# A nanobody against a NUDIX hydrolase, substitution by substitution

The surface this nanobody covered on its target, a NUDIX hydrolase from Actinomycetes, consisted mainly of one face of a helix, the loop that follows it, and a second loop stretch from further along the chain. All the complexes described here were modelled, and the binding outcomes were predicted from them rather than measured.

Target sequence: MSIVDDLQLEGAPEKEFNPGVAGRLPRKRIAAGALIRNRGGEILFVVPNYKPGLDIPGGIAEEGEQPKAACIREVAEETGLALPVGDLLVVDWVPRHGVWGDAVMFIFDGGEIGTIPGSGNIDPELDGLVMLSLADASYQLRPSMVRRLSVAIDAAETGRTIYAEFGRPV

Starting nanobody: EVQLVESGGGLVQPGRSLTLSCAASGFTLSSSSMGWYRQAPGKQRELVAAIVQGLLIYADSVKGRFTISRDNAKNSIYLQMNSLRPEDTALYYCAAIGRRSFLSYWGQGTQVTVSS

A model of the two together, with the target as the first chain:
Amino acid sequence: MSIVDDLQLEGAPEKEFNPGVAGRLPRKRIAAGALIRNRGGEILFVVPNYKPGLDIPGGIAEEGEQPKAACIREVAEETGLALPVGDLLVVDWVPRHGVWGDAVMFIFDGGEIGTIPGSGNIDPELDGLVMLSLADASYQLRPSMVRRLSVAIDAAETGRTIYAEFGRPV
Amino acid sequence: EVQLVESGGGLVQPGRSLTLSCAASGFTLSSSSMGWYRQAPGKQRELVAAIVQGLLIYADSVKGRFTISRDNAKNSIYLQMNSLRPEDTALYYCAAIGRRSFLSYWGQGTQVTVSS
Repeated sequence: MSIVDDLQLEGAPEKEFNPGVAGRLPRKRIAAGALIRNRGGEILFVVPNYKPGLDIPGGIAEEGEQPKAACIREVAEETGLALPVGDLLVVDWVPRHGVWGDAVMFIFDGGEIGTIPGSGNIDPELDGLVMLSLADASYQLRPSMVRRLSVAIDAAETGRTIYAEFGRPV
Repeated sequence: EVQLVESGGGLVQPGRSLTLSCAASGFTLSSSSMGWYRQAPGKQRELVAAIVQGLLIYADSVKGRFTISRDNAKNSIYLQMNSLRPEDTALYYCAAIGRRSFLSYWGQGTQVTVSS
């Protein structure tokens, strides 16, 4: 049963009580990324060429795109890996910072890889890929990302998805 | 033991079509990701198309021209390549990643050559 099939069975859409209200509701960006590790516990990072520092493979979900699908797509685009993703590890609310409104970030377990893949499909916005422990990566990450990844590692080890706010479980 | 066997490569003129096939044994497609990579001489291997947990992924260079599909009954995936261009010339590999194995498996490759 697909989402399209379920929508056909959902019945009539709810009507707006006040015309146009649906378009005026607040919106948040949805980001989705993958925690991908090697056997030694090092994390796969991307190296953006448009800003300093590291990120995990991932990006913003497009209109109509599920967070999991966005994660899979962004991982493939940035790393060339057609990786299935596993459990959801973290849902993190990220506050407004500068021009960027608040967001919700999803981190999925991307599993274990043996070696960094050949980079024939490197996104032109990246300088490359690197495997680093969280400790070694920490000075190239924002503090909230260090906290968020630490939470993601804990979630993977316990098998329990964690809700966090700005990288702190609540 | 996991085996991936590609077929369907060959020499074709620009604008023509080919269908690549990859038969898999030793694992079940429904629990894995499978796809096609290619490597041209002097270049790095690149993802062409993949099926990942039901999501279809295409490299920008092939969108609208190539279609990946799966036949679970035959435990096979296919790559329909339309409107072929000289830059599609490469050795095409079938690859799979088992969800629980954390391993990637590769076929031996099938050559596609597009020249006038």

Residues are numbered sequentially along each chain, not by an antibody scheme. At the start, the binder's CDR2 lay against target A69, I72 and A76 on the helix, and all three CDRs met the target loop around A82 to V85. CDR3 also reached target E112, while the binder's framework touched target G80, G120 and N121. Each candidate was built on and compared with the reference, meaning the best design up to that point.

## 1. I57E

With I57E, predicted binding dropped sharply. Binder I57, in CDR2, had rested against target A76 on the helix, and the glutamate variant could not be placed reliably. An alanine methyl offers a carboxylate nothing in return for lost water, which may have been the problem. The starting design remained the reference.

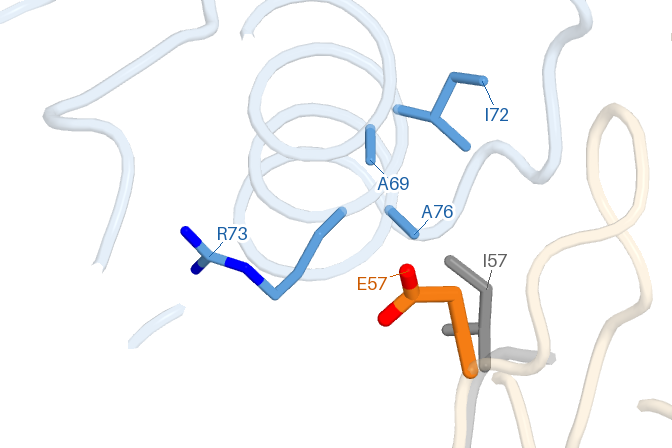
I57E laid onto the earlier pose, with the old side chain gray, the new one orange, and target A69, I72, R73 and A76 blue. In every panel, a dashed line is a polar contact in that particular model; some don't hold up in repeat predictions, and the text doesn't count them.

## 2. S33G+I97M

With S33G+I97M, the binder was expected to bind more tightly. In CDR1, S33 had hydrogen-bonded to the backbone of target A82 and leaned on P84, whereas glycine only grazed them. In CDR3, I97 had contacted target L83 and P84, and methionine lay against L81 and A82 instead. Binder R99 also picked up target V85 and G86.

A smaller residue paired with a more flexible one may have let the target loop settle better, though neither substitution was tested alone. Both were carried forward.

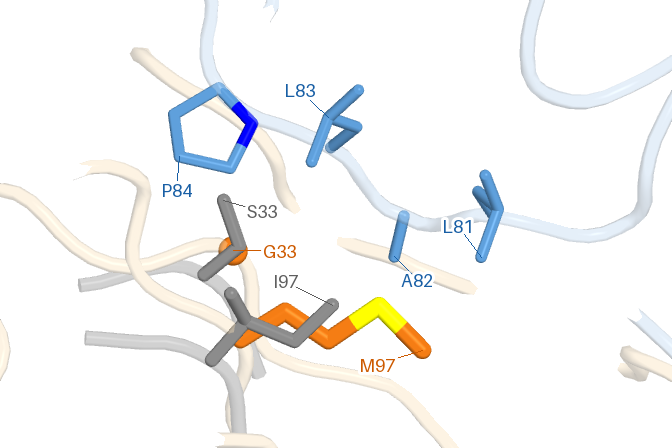
S33G+I97M beside target L81, A82, L83 and P84.

## 3. S32M

When S32M was applied, predicted binding went up. Neither serine nor methionine at this CDR1 position kept a lasting contact with the target, so the contacts did not explain the gain. An indirect effect on the shape of CDR1 was possible. M32 became part of the reference.

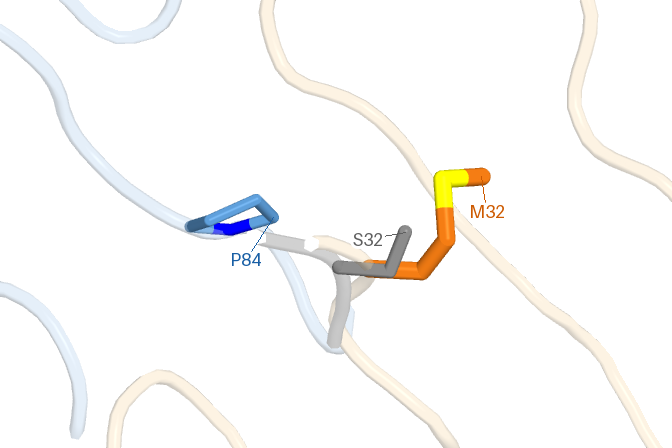
S32M shown with target P84.

## 4. V52E

The short version for V52E was likely much worse binding. Binder V52, in CDR2, had sat among target I72, A82 and P84, bridging helix and loop. With glutamate, no dependable complex emerged, plausibly because a charge would have been buried among nonpolar side chains. The reference kept its valine.

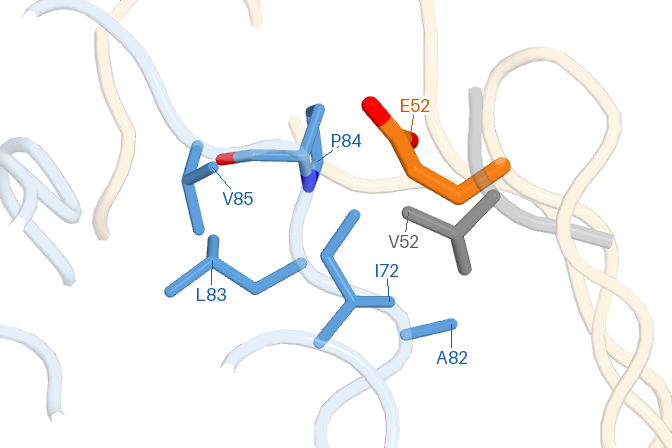
V52E laid onto the earlier pose, near target I72, A82 and P84.

## 5. M97Y

M97Y was tried, and binding held about steady, per the model. Tyrosine preserved this CDR3 position's contacts with target L81 and A82 and added L83. There seemed to be room for an aromatic ring, but the wider contact brought no clear benefit, and M97 stayed.

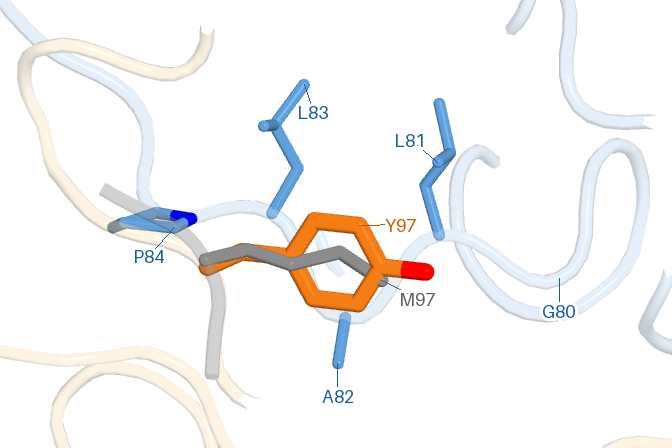
M97Y along the target loop from G80 to P84.

## 6. V52A+S101K

With V52A+S101K, the binder was expected to bind far less tightly. Binder V52 had engaged target I72, A82 and P84, while S101 in CDR3 had only brushed target E112. The candidate had no convincing placement, although lysine might in principle have paired with that glutamate. Trimming valine may have left a gap in the nonpolar contact, but the two effects could not be separated. Neither substitution was kept.

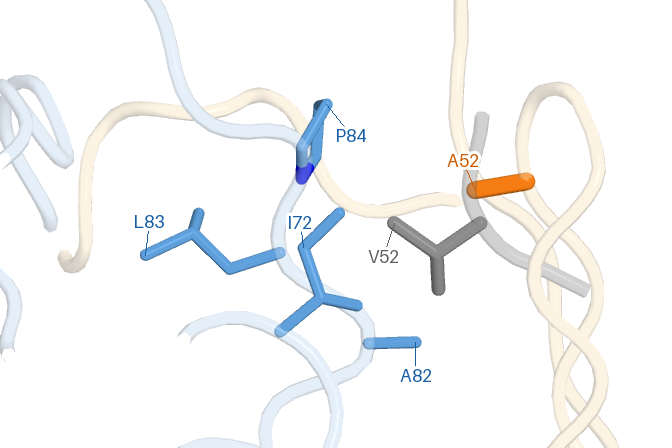
V52A overlaid on the earlier pose, with target I72, A82, L83 and P84.

## 7. G35D

Once G35D was introduced, predicted binding went down steeply. Binder G35, at the end of CDR1, had made only glancing contact with target A82, and the aspartate variant found no reliable position on the target. Glycine's value may have lain in the space it left, which aspartate would fill with both bulk and charge. The reference was unchanged.

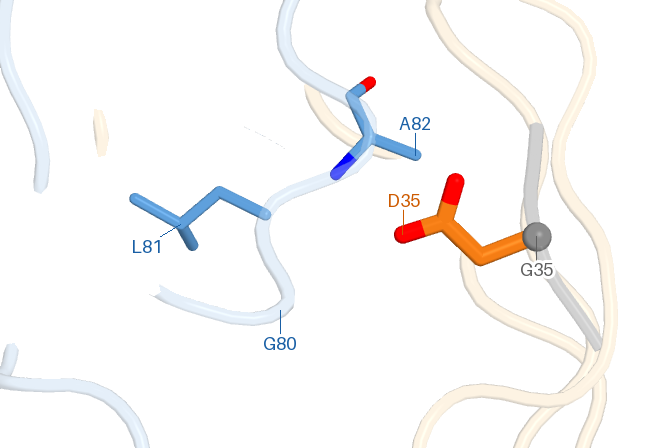
G35D laid onto the earlier pose, beside target G80, L81 and A82.

## 8. G33I+Q53W

For G33I+Q53W, the forecast was much worse binding. Binder G33 had skimmed target A82 and P84, and Q53 in CDR2 had lain against I72 and P84 while hydrogen-bonding to the V85 backbone. No trustworthy complex formed, and the pair was dropped. Isoleucine could have crowded the target loop, tryptophan could have forfeited the hydrogen bond, or both.

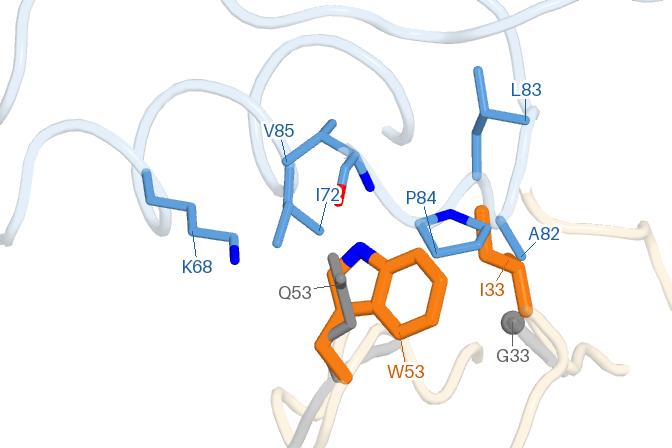
G33I+Q53W overlaid on the earlier pose, near target I72, A82, P84 and V85.

## 9. V52R+R99F

V52R+R99F was tried, and modelled binding fell heavily. The candidate could not be seated with confidence and was discarded. Arginine put a long, charged side chain where binder V52 had met target I72, A82 and P84, a probable mismatch. Phenylalanine, however, also replaced the flexible R99 that had run along target P84, V85 and G86, so either could have been responsible.

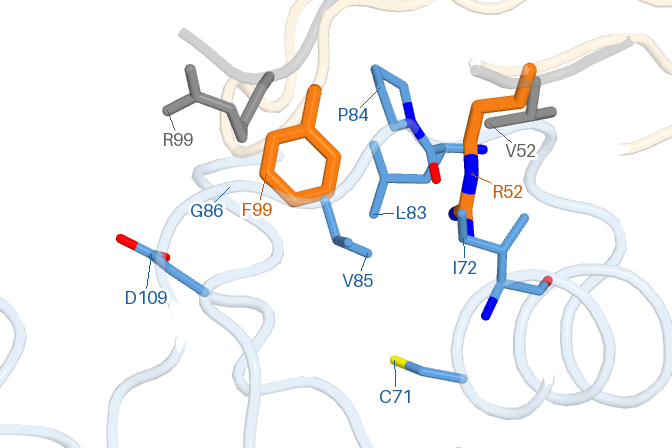
V52R+R99F laid onto the earlier pose, with target I72, P84, V85, G86 and D109.

## 10. G35K+V52T

With G35K+V52T, much weaker binding was expected. Binder G35 had been just within reach of target A82, and V52 had nestled against I72, A82 and P84. Afterwards the binding mode was uncertain. Threonine keeps valine's shape but adds a hydroxyl, while lysine is a far larger change from glycine. Given G35D, lysine was a reasonable suspect, though an unproven one. The reference stood.

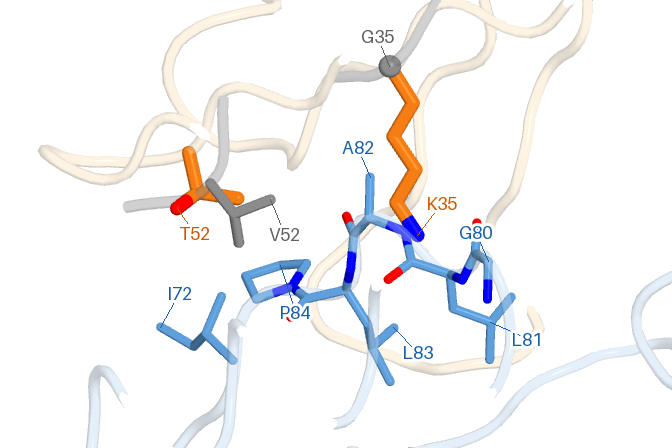
G35K+V52T overlaid on the earlier pose, with target I72 and G80 to P84.

## 11. M34V+I57L

When M34V+I57L was applied, predicted binding went up. Position 34 in CDR1 touched target A82 only lightly, before and after. Binder I57, which in the reference lay against target I72 and A76, gave way to a leucine resting on R73. Further off, binder S101 closed onto target E112, making hydrogen bonds that included a backbone-to-backbone link. Binder L55 lost contact with target R73, as did binder F102 with target R39.

The gain may have reflected a small reseating of the whole binder, and it could not be assigned to either substitution. Both entered the reference.

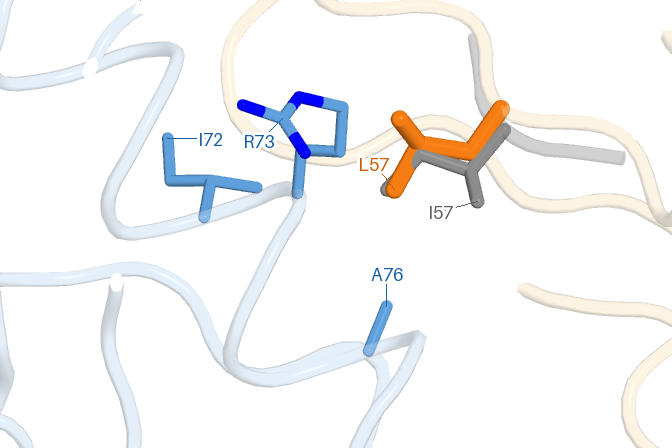
I57L beside target I72, R73 and A76.

## 12. R100V+S101T

In short, R100V+S101T likely meant worse binding. In CDR3, R100 had grazed target E112, and valine made no persistent contact. S101 had hydrogen-bonded to target E112 and fitted against E112 and I113, but threonine kept only a faint touch on E112. Its extra methyl may have hindered that close approach, or valine may have reshaped the loop. Binder R99 gained target G110, apparently without making up the loss, and the pair was not kept.

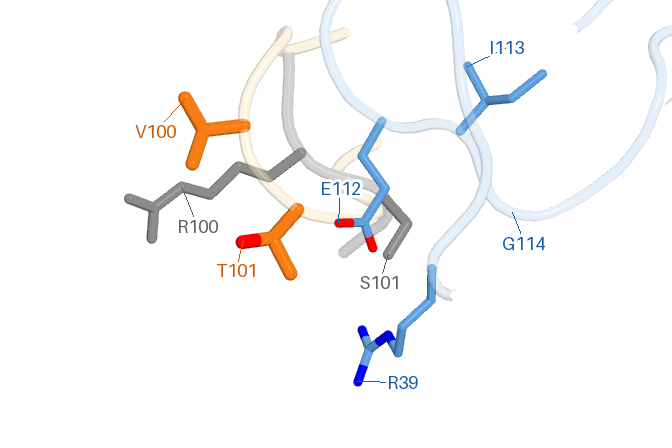
R100V+S101T with target R39, E112, I113 and G114.

## 13. V52I+R100K

V52I+R100K was tried, and binding dropped, per the model. Locally little changed: binder I52 still met target I72, A82 and P84, and K100 brushed target E112 as arginine had. Yet binder S101 lost its backbone hydrogen bond to E112 and its close fit against E112 and I113, while R99 gained target G110. The loosening around S101 probably mattered, though which substitution caused it was unclear. The reference stayed.

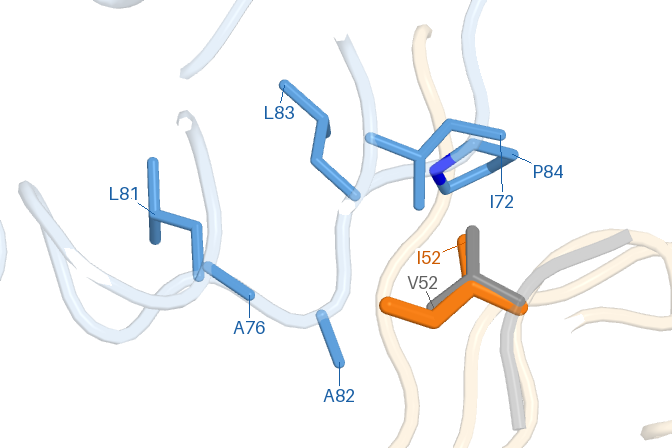
V52I among target I72, A76, A82 and P84.

## 14. V52W+R99Y

With V52W+R99Y, the binder was expected to hold on far more weakly. Binder V52 had fitted against target I72, A82 and P84. R99 had followed target P84 to G86 and by now also shared a backbone hydrogen bond with E112. The doubly aromatic candidate yielded no credible complex and was set aside. Tryptophan was plausibly too large for valine's site, although tyrosine may have contributed.

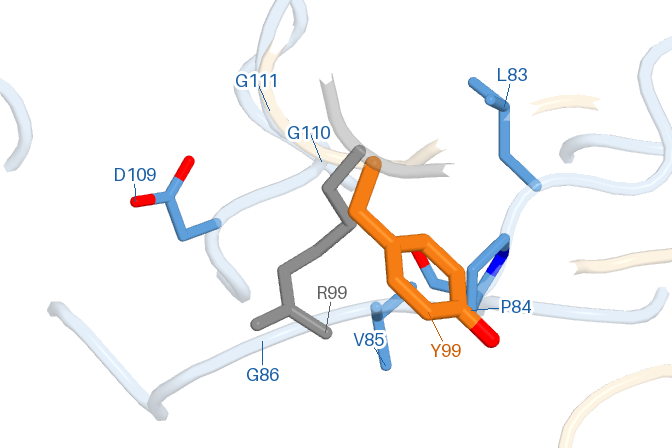
R99Y laid onto the earlier pose, with target L83 to G86 and D109 to G111.

## 15. G33A+R100S

Applying G33A+R100S sent predicted binding down sharply. Binder A33 pressed on target P84, where glycine had only skimmed A82 and P84, and S100 lost arginine's slight contact with target E112. Meanwhile binder M97 came away from target L81 and A82, and S101 lost its backbone bond to E112.

Even a methyl at position 33 may have propped the surfaces apart. Serine had fitted there in the starting design, however, so any crowding would depend on neighbors such as M97, and R100S could also have mattered. Neither was retained.

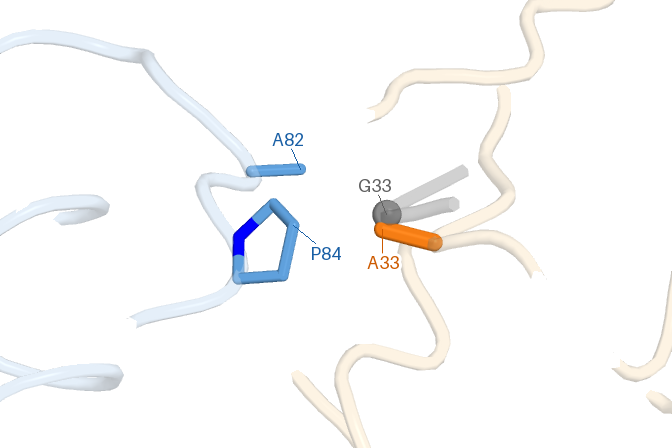
G33A beside target A82 and P84.

## 16. G33I+G98Q

The short version for G33I+G98Q was likely far worse binding. Both binder glycines had lightly touched the target loop, G33 at A82 and P84, and G98 in CDR3 at L83 and P84. With side chains added, the binder had no well-defined placement. Crowding or lost backbone freedom could explain this, and since G33I never appeared alone, its share was unknown. Both glycines stayed.

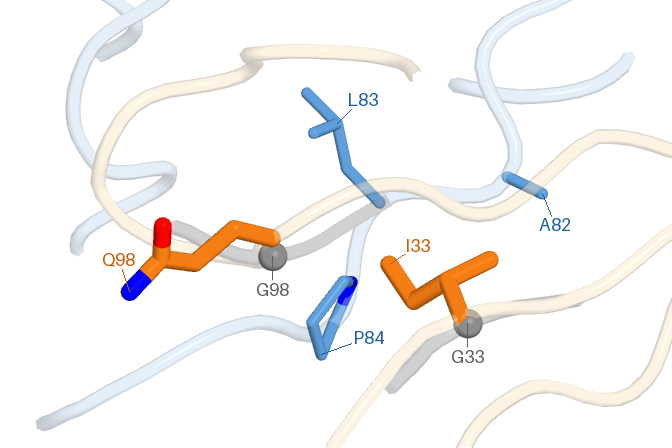
G33I+G98Q overlaid on the earlier pose, with target A82, L83 and P84.

## 17. A50F

A50F was tried, and modelled binding fell steeply. Binder A50, in CDR2, had only just reached target A82, and the phenylalanine variant could not be positioned reliably. As at binder G35, a light contact probably marked a tight space with no room for a large side chain. The reference kept alanine.

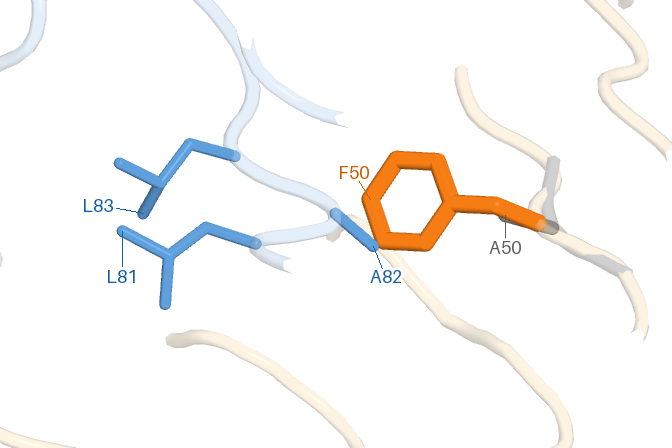
A50F laid onto the earlier pose, beside target L81, A82 and L83.

## The best design

Candidate 11 was the best overall, carrying S32M+S33G+M34V+I57L+I97M. It was predicted to bind far better than the starting nanobody, and its interface was modelled with confidence.

Final sequence: EVQLVESGGGLVQPGRSLTLSCAASGFTLSSMGVGWYRQAPGKQRELVAAIVQGLLLYADSVKGRFTISRDNAKNSIYLQMNSLRPEDTALYYCAAMGRRSFLSYWGQGTQVTVSS

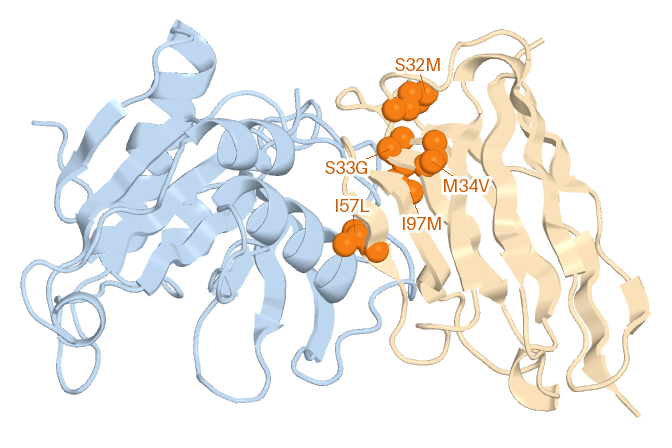
The whole final complex, with the target pale blue, the binder pale orange, and the side chains that differ from the start as orange spheres.

## What this target wants from a binder

The predictions favored a compact nonpolar contact with target I72, A82 and P84. Binder V52 supplied it, and every candidate that replaced this valine did worse, although only glutamate was tested alone. Around it, binder Q53 and Y37 hydrogen-bonded to the backbones of target V85 and G80, respectively, and the aliphatic L55 and L57 covered the helix. Binder M97 lay against target L81 and A82, where tyrosine served about equally well.

In CDR3, the favored arrangement had R99 stretched along target P84 to G86, and both R99 and the small, polar S101 bonded to the backbone of target E112. Candidates that lost the S101 backbone link were predicted to bind less well. Methionine at binder position 32 also helped, for reasons the contacts did not reveal.

The predictions argued against acidic residues at binder positions 35, 52 and 57, and against bulk facing the target's A82 to P84 loop. They favored keeping binder G35 and A50 small and, on the weaker evidence of paired substitutions, leaving glycine at 33 and 98.